The target is a DUF2622 domain-containing protein from Cupriavidus, and the sequence used here may be just one domain of it. Its binding site spans a helix, several strands and the loops around them. The binder is a 122-residue nanobody (VHH). All structures are modelled, and the effects on binding are estimates that no experiment has tested.

Target sequence: MQYLARITIHNGTYLEYEALHQRMHAIGFVRVIRAANGVRYSLPDATYVGERFEAVAAVQQLVANQAKQAAPMRGTPQVFVCDYNLAAWSGLPVAK

Starting nanobody: QVQLQESGGGSVQAGGSLKLSCAASGRTSDINYMGWFRQAPGQDREFVATISRYGGAQYADSVKGRFTISRDNAKNTGYLQMNSLKPEDTAVYYCAANRDGMSFRESGYDYWGQGTQVTVSS

In silico complex, binder last:
Amino acid sequence: MQYLARITIHNGTYLEYEALHQRMHAIGFVRVIRAANGVRYSLPDATYVGERFEAVAAVQQLVANQAKQAAPMRGTPQVFVCDYNLAAWSGLPVAK
Amino acid sequence: QVQLQESGGGSVQAGGSLKLSCAASGRTSDINYMGWFRQAPGQDREFVATISRYGGAQYADSVKGRFTISRDNAKNTGYLQMNSLKPEDTAVYYCAANRDGMSFRESGYDYWGQGTQVTVSS
Repeated sequence: MQYLARITIHNGTYLEYEALHQRMHAIGFVRVIRAANGVRYSLPDATYVGERFEAVAAVQQLVANQAKQAAPMRGTPQVFVCDYNLAAWSGLPVAK
Repeated sequence: QVQLQESGGGSVQAGGSLKLSCAASGRTSDINYMGWFRQAPGQDREFVATISRYGGAQYADSVKGRFTISRDNAKNTGYLQMNSLKPEDTAVYYCAANRDGMSFRESGYDYWGQGTQVTVSS
């Protein structure tokens, strides 16, 4: 299934968010979405899309573990995960 | 442009092992995910495994525990270690690569190799 994840690390630093991005990449989540015409767009801050075999509850736990490990000295991160079929957007920059 | 070339295919008895390699050349900075797919005669191309440049991997249920995907980023080479091979693993194996997200669909990959035959005999 396709998933969207949105993560906030409370008081997270630049380096902690960079570690988050790498950890998310390792589990198949990236900050880029492709339009039907093939153009790639950058998602908003700490917003990811990815494909996983697991059901949404298991994916949410996996993502939450990555967020905690990216910033172990912070409090509990905010982690929202949903599956999706269709996405639409406006105002996103073209990904480099 | 990225070019992918598989190697390491061949014939083996059931229970045996093979290691496939996928050498990437060209604009290799575009490769963030590498994957393996396979196609048996008369079947659709089937997802096998995928790996991030940071080392995280996902596997199809049919190969989990028997196959291991890996990559050497310095050599721009991916690998598929296939253990405990079964006759139903007989297929042409294709290497694939992309810039964006792990995908279980062939449409999620931008670059493809030509394939290498794996034959597993009873």

Numbering runs sequentially along each chain and follows no antibody scheme. In the starting model, the nanobody's Y33 (CDR1), S52 and Y54 (CDR2) gather around the target helix carrying Q22, H25 and A26. Nanobody F47, Q58, S103 and F104 meet the target's E51, R52 and F53, while D100 and D110 in CDR3 face the target arginines R34 and R40. All mutations are in the nanobody, and each mutant is compared with the parent sequence, meaning the best design up to that point.

Y54L, in CDR2, is predicted to be damaging. The tyrosine lies against target Q22 and H25, whereas leucine touches Q22 and A26. Nanobody S52 also loses its hydrogen bond to H25, and a new bond from Q58 to the target's F53 backbone does not compensate. The flat aromatic ring probably suits the histidine better than a branched aliphatic group does.

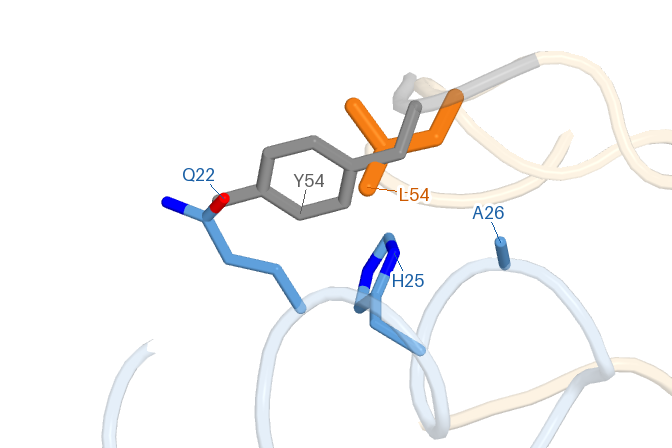
Y54L beside target Q22, H25 and A26, with the old side chain in gray, the new one in orange and target residues in blue. The close-ups each come from a single predicted structure, whose polar contacts are dashed; the text follows the consensus of the predictions, so the two can differ.

With R53Q+G56F, the modelled interface deteriorates sharply. In the parent sequence these CDR2 residues only graze the target, R53 at H25 and G56 at A26, and the mutant cannot be placed reliably. A phenyl ring may not fit where glycine was, but the two mutations cannot be judged separately here.

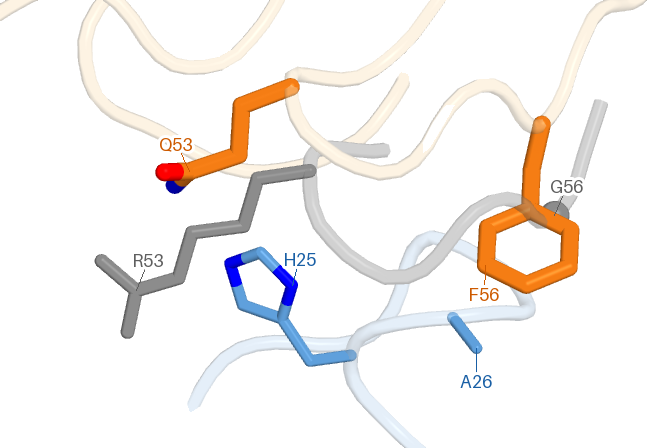
R53Q+G56F with target H25 and A26.

Q58W is expected to hurt badly. This CDR2 glutamine hydrogen-bonds to the backbone of target E51 and rests against target R52. With tryptophan, the model finds no dependable binding arrangement, which suggests that a rigid indole cannot stand in for the slim, flexible amide.

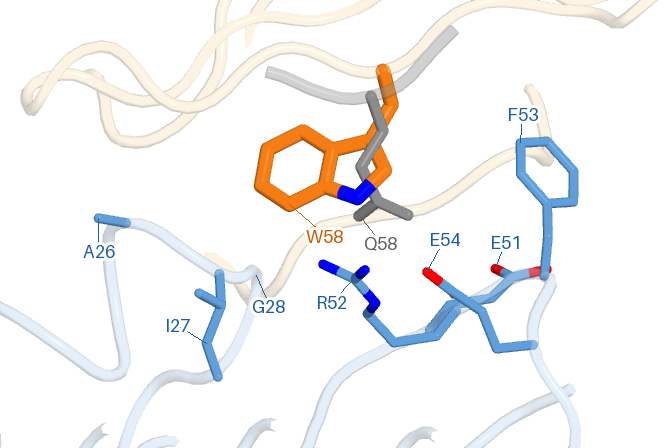
Q58W among target residues including I27, E51, R52 and F53.

Y54R+F104M makes the modelled interface deteriorate. In CDR3, methionine keeps the phenylalanine's contacts with target E51, R52 and F53. Arginine at 54 shifts from target H25 to A26, as leucine did, and S52 trades its bond to H25 for one to the A26 backbone, while nanobody N32 comes against H25. The resemblance to Y54L points toward position 54, although losing the ring at 104 may also cost something.

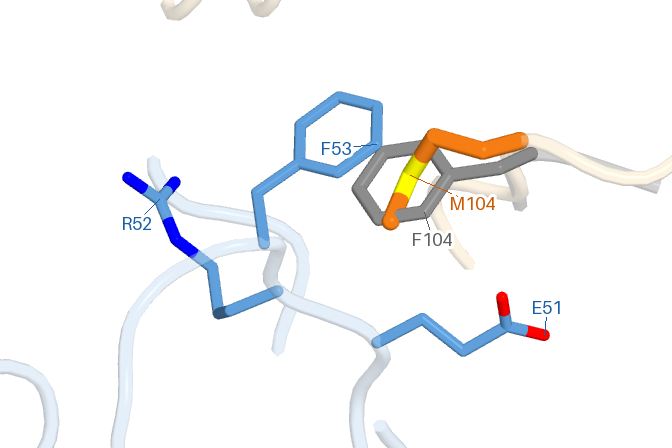
F104M beside target E51, R52 and F53.

The pair S52T+Y54S is predicted to be damaging. Threonine lacks the serine's hydrogen bond to target H25 and only brushes the helix, and the short serine at 54 no longer covers Q22 and H25. Nanobody Q58 gains contact with target F53 and R105 bonds to target Q2, but these apparently do not offset the looser hold on the helix.

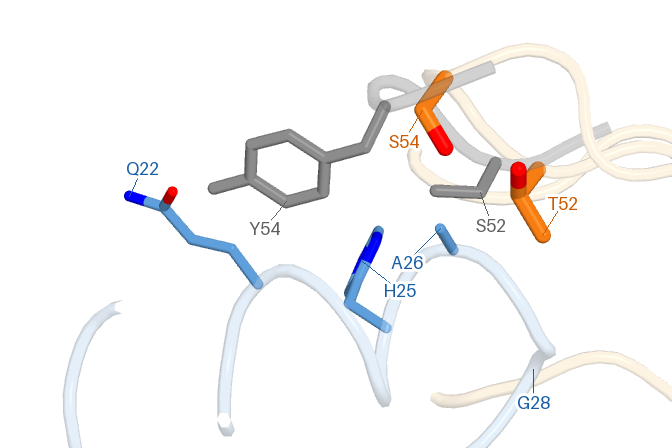
S52T+Y54S with target Q22, H25, A26 and G28.

S52G+G101E is expected to hurt considerably. Glycine has no hydroxyl to offer target H25, and the new CDR3 glutamate lies against target G50, where the original glycine skimmed G28 and V30. Nanobody M102 gains a backbone bond to target G28, but Y54, Q58 and R99 lose contacts with target Q22, R52 and K96, respectively. The disturbance thus spreads across the site.

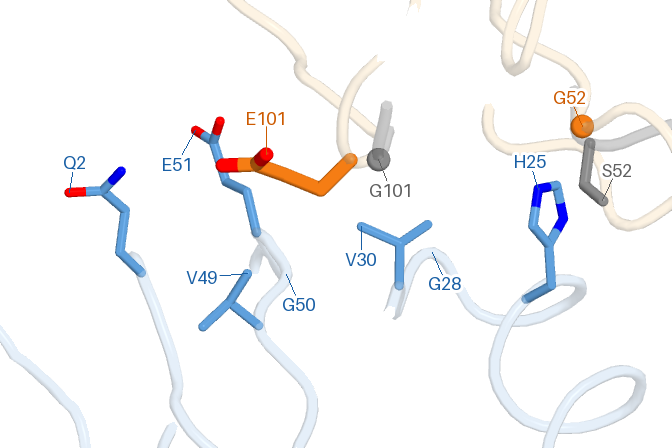
S52G+G101E with target residues including H25, G28, V30 and G50.

With N32Q, the modelled interface improves. The CDR1 asparagine hardly reaches target H25, while glutamine forms a hydrogen bond to it. One extra methylene seems to bring the same amide group within range without displacing its neighbours. N32Q is carried into the parent sequence.

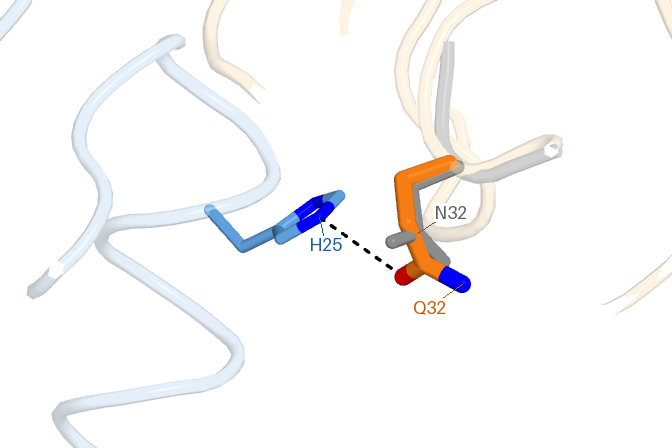
N32Q beside target H25.

R53I+M102P is predicted to be advantageous. Isoleucine, like the arginine, has only marginal contact with target H25, and proline sits against target G28 as methionine did. These contacts do not explain the gain, though proline may stiffen CDR3 in a useful shape. Both mutations are kept. In the updated model, S52 also bonds to the target's H25 backbone and nanobody R105 forms a salt bridge with target E51.

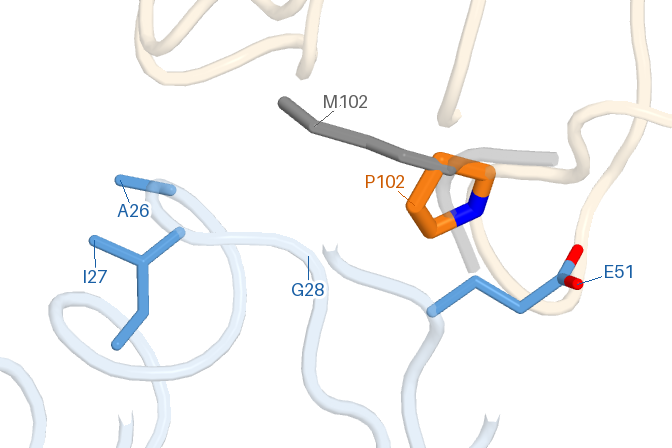
M102P with target A26, I27, G28 and E51.

S52F causes a large deterioration of the modelled interface. Phenylalanine still touches target H25 and A26, but it cannot make the serine's hydrogen bonds to the histidine's side chain and backbone. Nanobody Y33 loses its hold on the H25 side chain and Y54 leaves target Q22, while R105 picks up a bond to target Q2. As a single mutation, this ties the loss to position 52, where the ring probably both removes a polar anchor and pushes its neighbours aside.

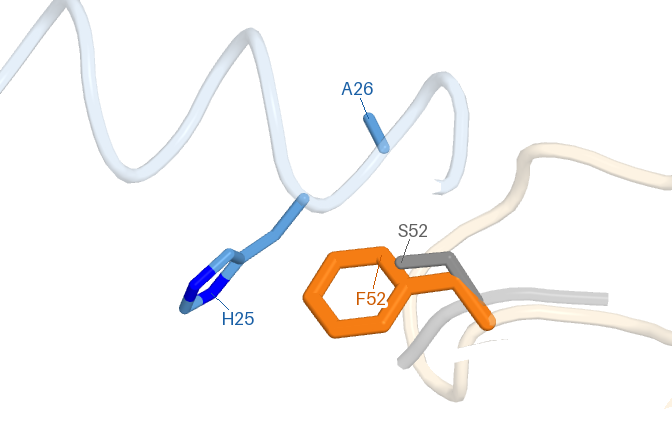
S52F beside target H25 and A26.

Y54R+Q58D is predicted to be very damaging. It replaces the ring lying over target Q22, H25 and A26 together with the amide bonded to the target's E51 backbone, and no trustworthy complex emerges. Aspartate is shorter than glutamine and, when charged, cannot donate a hydrogen bond. It may also be repelled by E51.

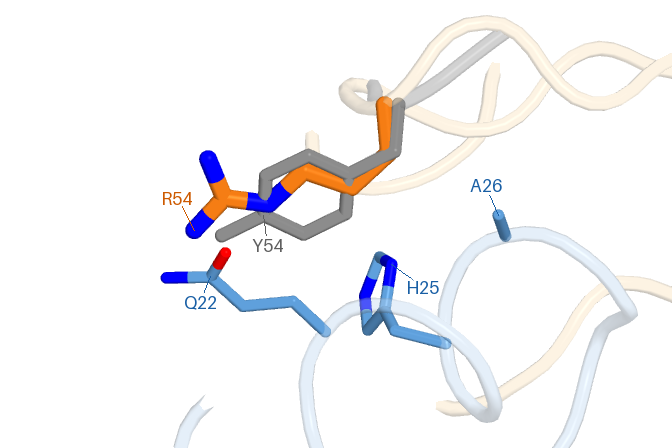
Y54R with target Q22, H25 and A26.

For S52A+R105Y, the modelled interface deteriorates severely. Alanine keeps only the contact with target A26, and tyrosine gives up the arginine's salt bridge to target E51. Nanobody Y33 loses a bond to H25, and Y54 loses contact with Q22 and H25. Bonds gained by Q32, G56 and Q58 do not make up the difference. Alanine is small, so the trouble at 52, if it contributes, is more likely the missing hydroxyl than crowding.

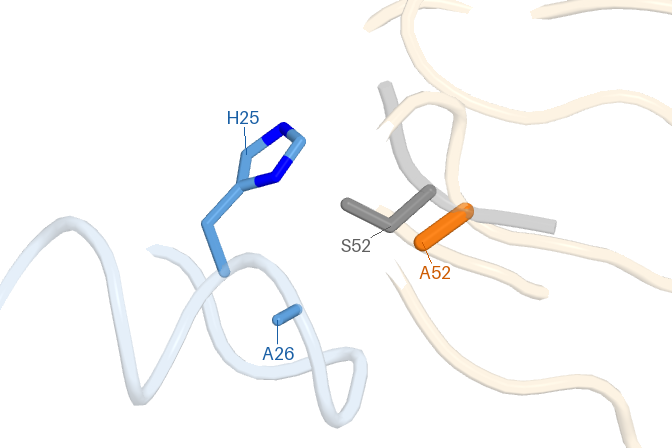
S52A beside target H25 and A26.

Q58S+R105K is expected to hurt substantially. Serine appears too short to bond to the target's E51 backbone and scarcely meets target R52. Lysine keeps the positive charge at 105 but not the salt bridge to E51, so charge alone does not preserve that pairing. At the helix, nanobody S52 loses its bond to the H25 backbone and Y54 its contact with A26.

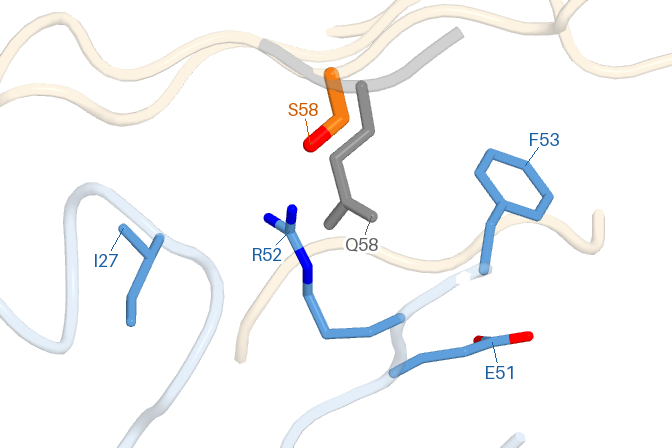
Q58S with target I27, E51, R52 and F53.

S52D+Y54F is predicted to do major damage. Both CDR2 hydroxyls facing the target helix are removed, including the one bonded to H25, and the mutant's position on the target becomes uncertain. Phenylalanine preserves the ring, so a carboxylate pressed against the helix is the more obvious suspect, but Y54F is not tested alone.

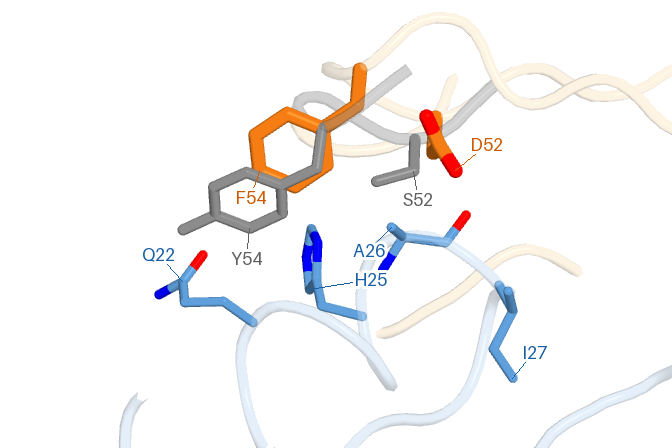
S52D+Y54F with target Q22, H25, A26 and I27.

With Y33E+D100M, the modelled interface deteriorates drastically. In the parent sequence, Y33 bonds to the side chain and backbone of target H25 and covers G28 and V30, while D100 forms salt bridges with target R34 and R40. The mutant has no credible docked structure. Glutamate lacks the ring's broad surface and methionine cannot balance the arginines' charge, so either loss could be responsible.

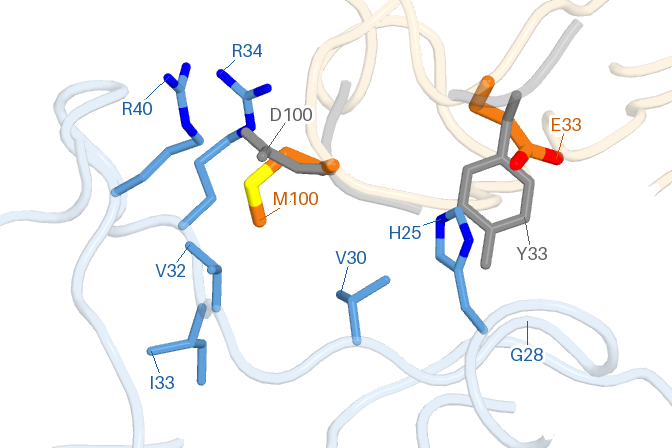
Y33E+D100M with target residues including H25, V30, R34 and R40.

N98S+Y109W is expected to help. Neither CDR3 position has a stable target contact beforehand, and afterwards S98 only grazes target R34 while W109 still makes none. Elsewhere, nanobody Q32 regains its bond to target H25 and D100 gains contact with target V32, though S52 loses its bond to the H25 backbone and Y54 leaves A26. The benefit may come indirectly, through the shape of CDR3, and cannot be assigned to one mutation. Both join the parent sequence.

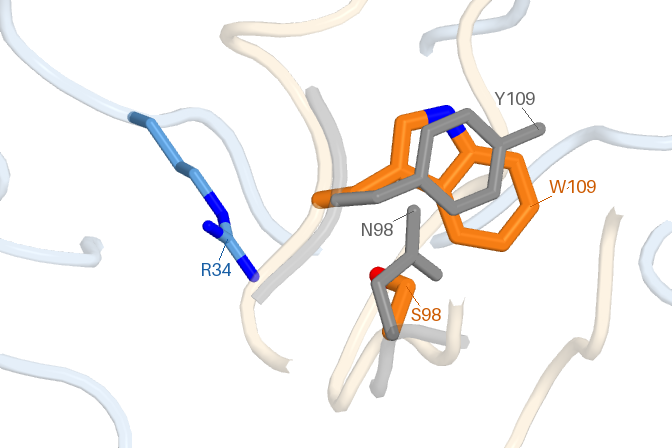
N98S+Y109W with target R34.

S52D+S103R is predicted to be strongly damaging. Aspartate keeps the bond to target H25 and adds one to the A26 backbone, and nanobody R99 bonds to the target's K96 backbone. However, Q32 loses H25, and arginine at 103 merely leans on target E51 without replacing the serine's hydrogen bond. The contacts only partly explain so large a loss, and the cost of burying new charges may account for the rest.

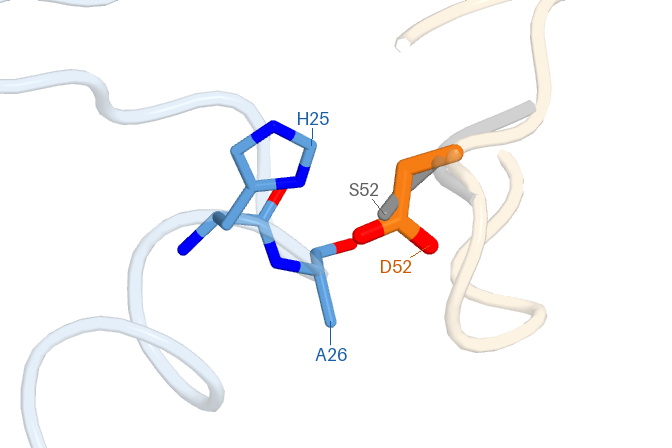
S52D beside target H25 and A26.

S52R+G108N is expected to hurt greatly. A long cation replaces the serine tucked against target H25 and A26, and asparagine replaces a CDR3 glycine at the fringe of target R34. No binding geometry can be assigned with confidence. Crowding at the helix is plausible, as is strain in the loop once the glycine is gone.

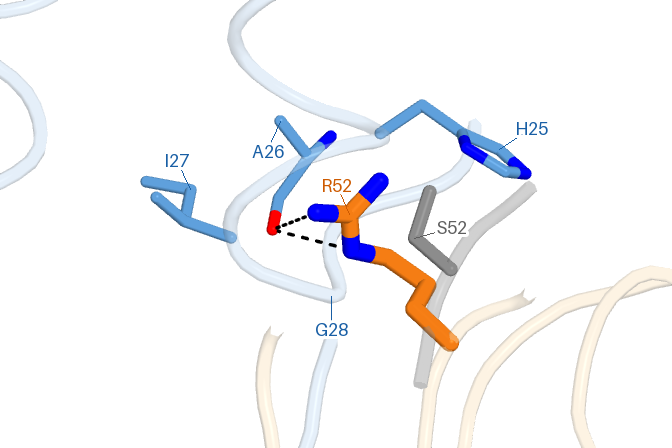
S52R with target H25, A26, I27 and G28.

The reversion I53R is predicted to be tolerated, with essentially no change. Arginine lies more fully against target H25 than isoleucine does, but brings no clear benefit, so the parent sequence keeps I53. This suggests that the earlier gain from R53I+M102P came mainly from the proline, although the background has changed since then.

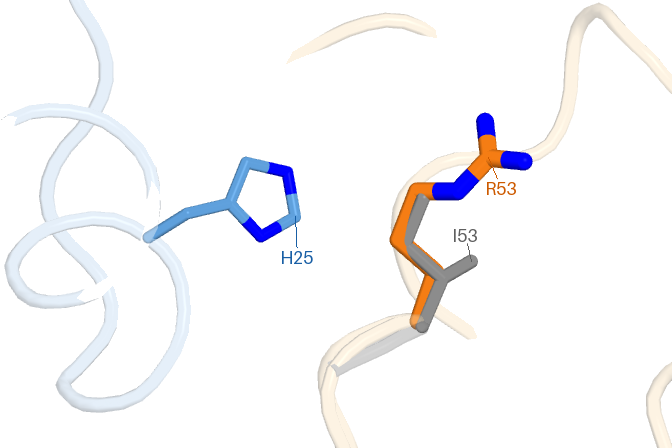
I53R beside target H25.

With S52Y+D110E, the modelled interface deteriorates. Tyrosine stays against target H25 and A26, but its hydroxyl bonds to Q22 instead of H25. Nanobody Q32 loses its bond to H25, and Y54 comes away from both Q22 and H25. In CDR3, glutamate fails to keep the aspartate's salt bridge to target R34, despite having the same charge. At both positions, the longer side chain seems to put the right chemical group in a less useful place.

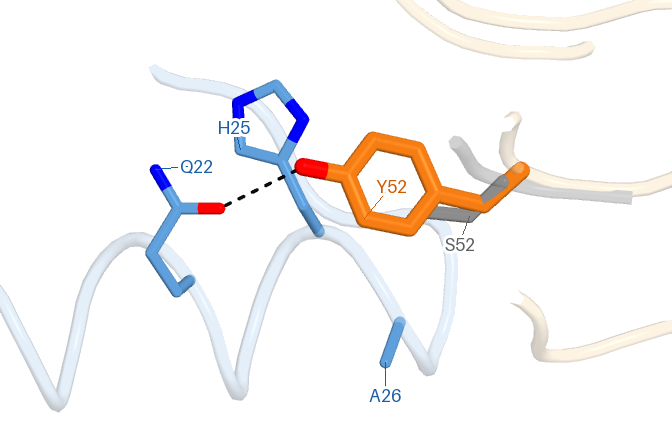
S52Y with target Q22, H25 and A26.

The best design overall carries N32Q+R53I+N98S+M102P+Y109W. Its interface is modelled with confidence and is predicted to be far better than that of the starting nanobody.

Final nanobody: QVQLQESGGGSVQAGGSLKLSCAASGRTSDIQYMGWFRQAPGQDREFVATISIYGGAQYADSVKGRFTISRDNAKNTGYLQMNSLKPEDTAVYYCAASRDGPSFRESGWDYWGQGTQVTVSS

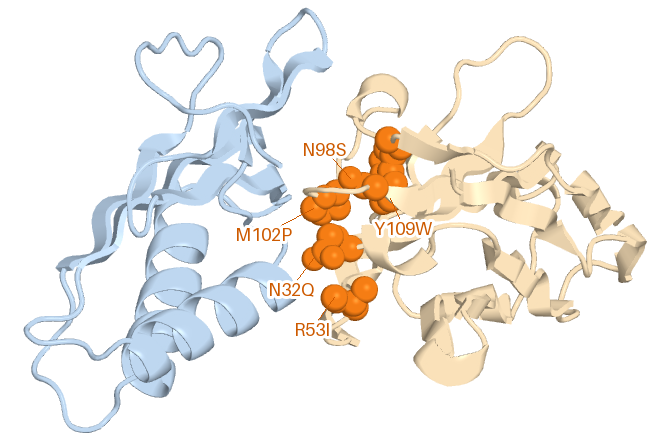
The final complex, with the target in pale blue, the nanobody in pale orange and the side chains that differ from the start as orange spheres.

The predictions favor a binder that surrounds target H25 with well-placed hydrogen bonds and aromatic surface: glutamine at nanobody position 32, tyrosine at 33, serine at 52 and tyrosine at 54. Every mutant that replaces S52 or Y54 fares worse, although most of them carry a second mutation. Along target E51, R52 and F53, the favored model has the long amide of Q58, the small hydroxyl of S103 and the rings of F47 and F104. Target R34 and R40 are met by the short acids D100 and D110. Proline at 102, against target G28, and the S98 and W109 pair appear to help by shaping CDR3, while position 53 accepts either isoleucine or arginine.

The predictions argue against bulk, charge or loss of the hydroxyl at 52, against non-aromatic residues at 54, and against large changes in length at 58. Replacing R105 or the glycines at 56, 101 and 108 also looks risky, though each is tested only alongside another mutation. Even swaps that conserve charge can lose a modelled salt bridge, so side-chain reach deserves as much attention as chemistry.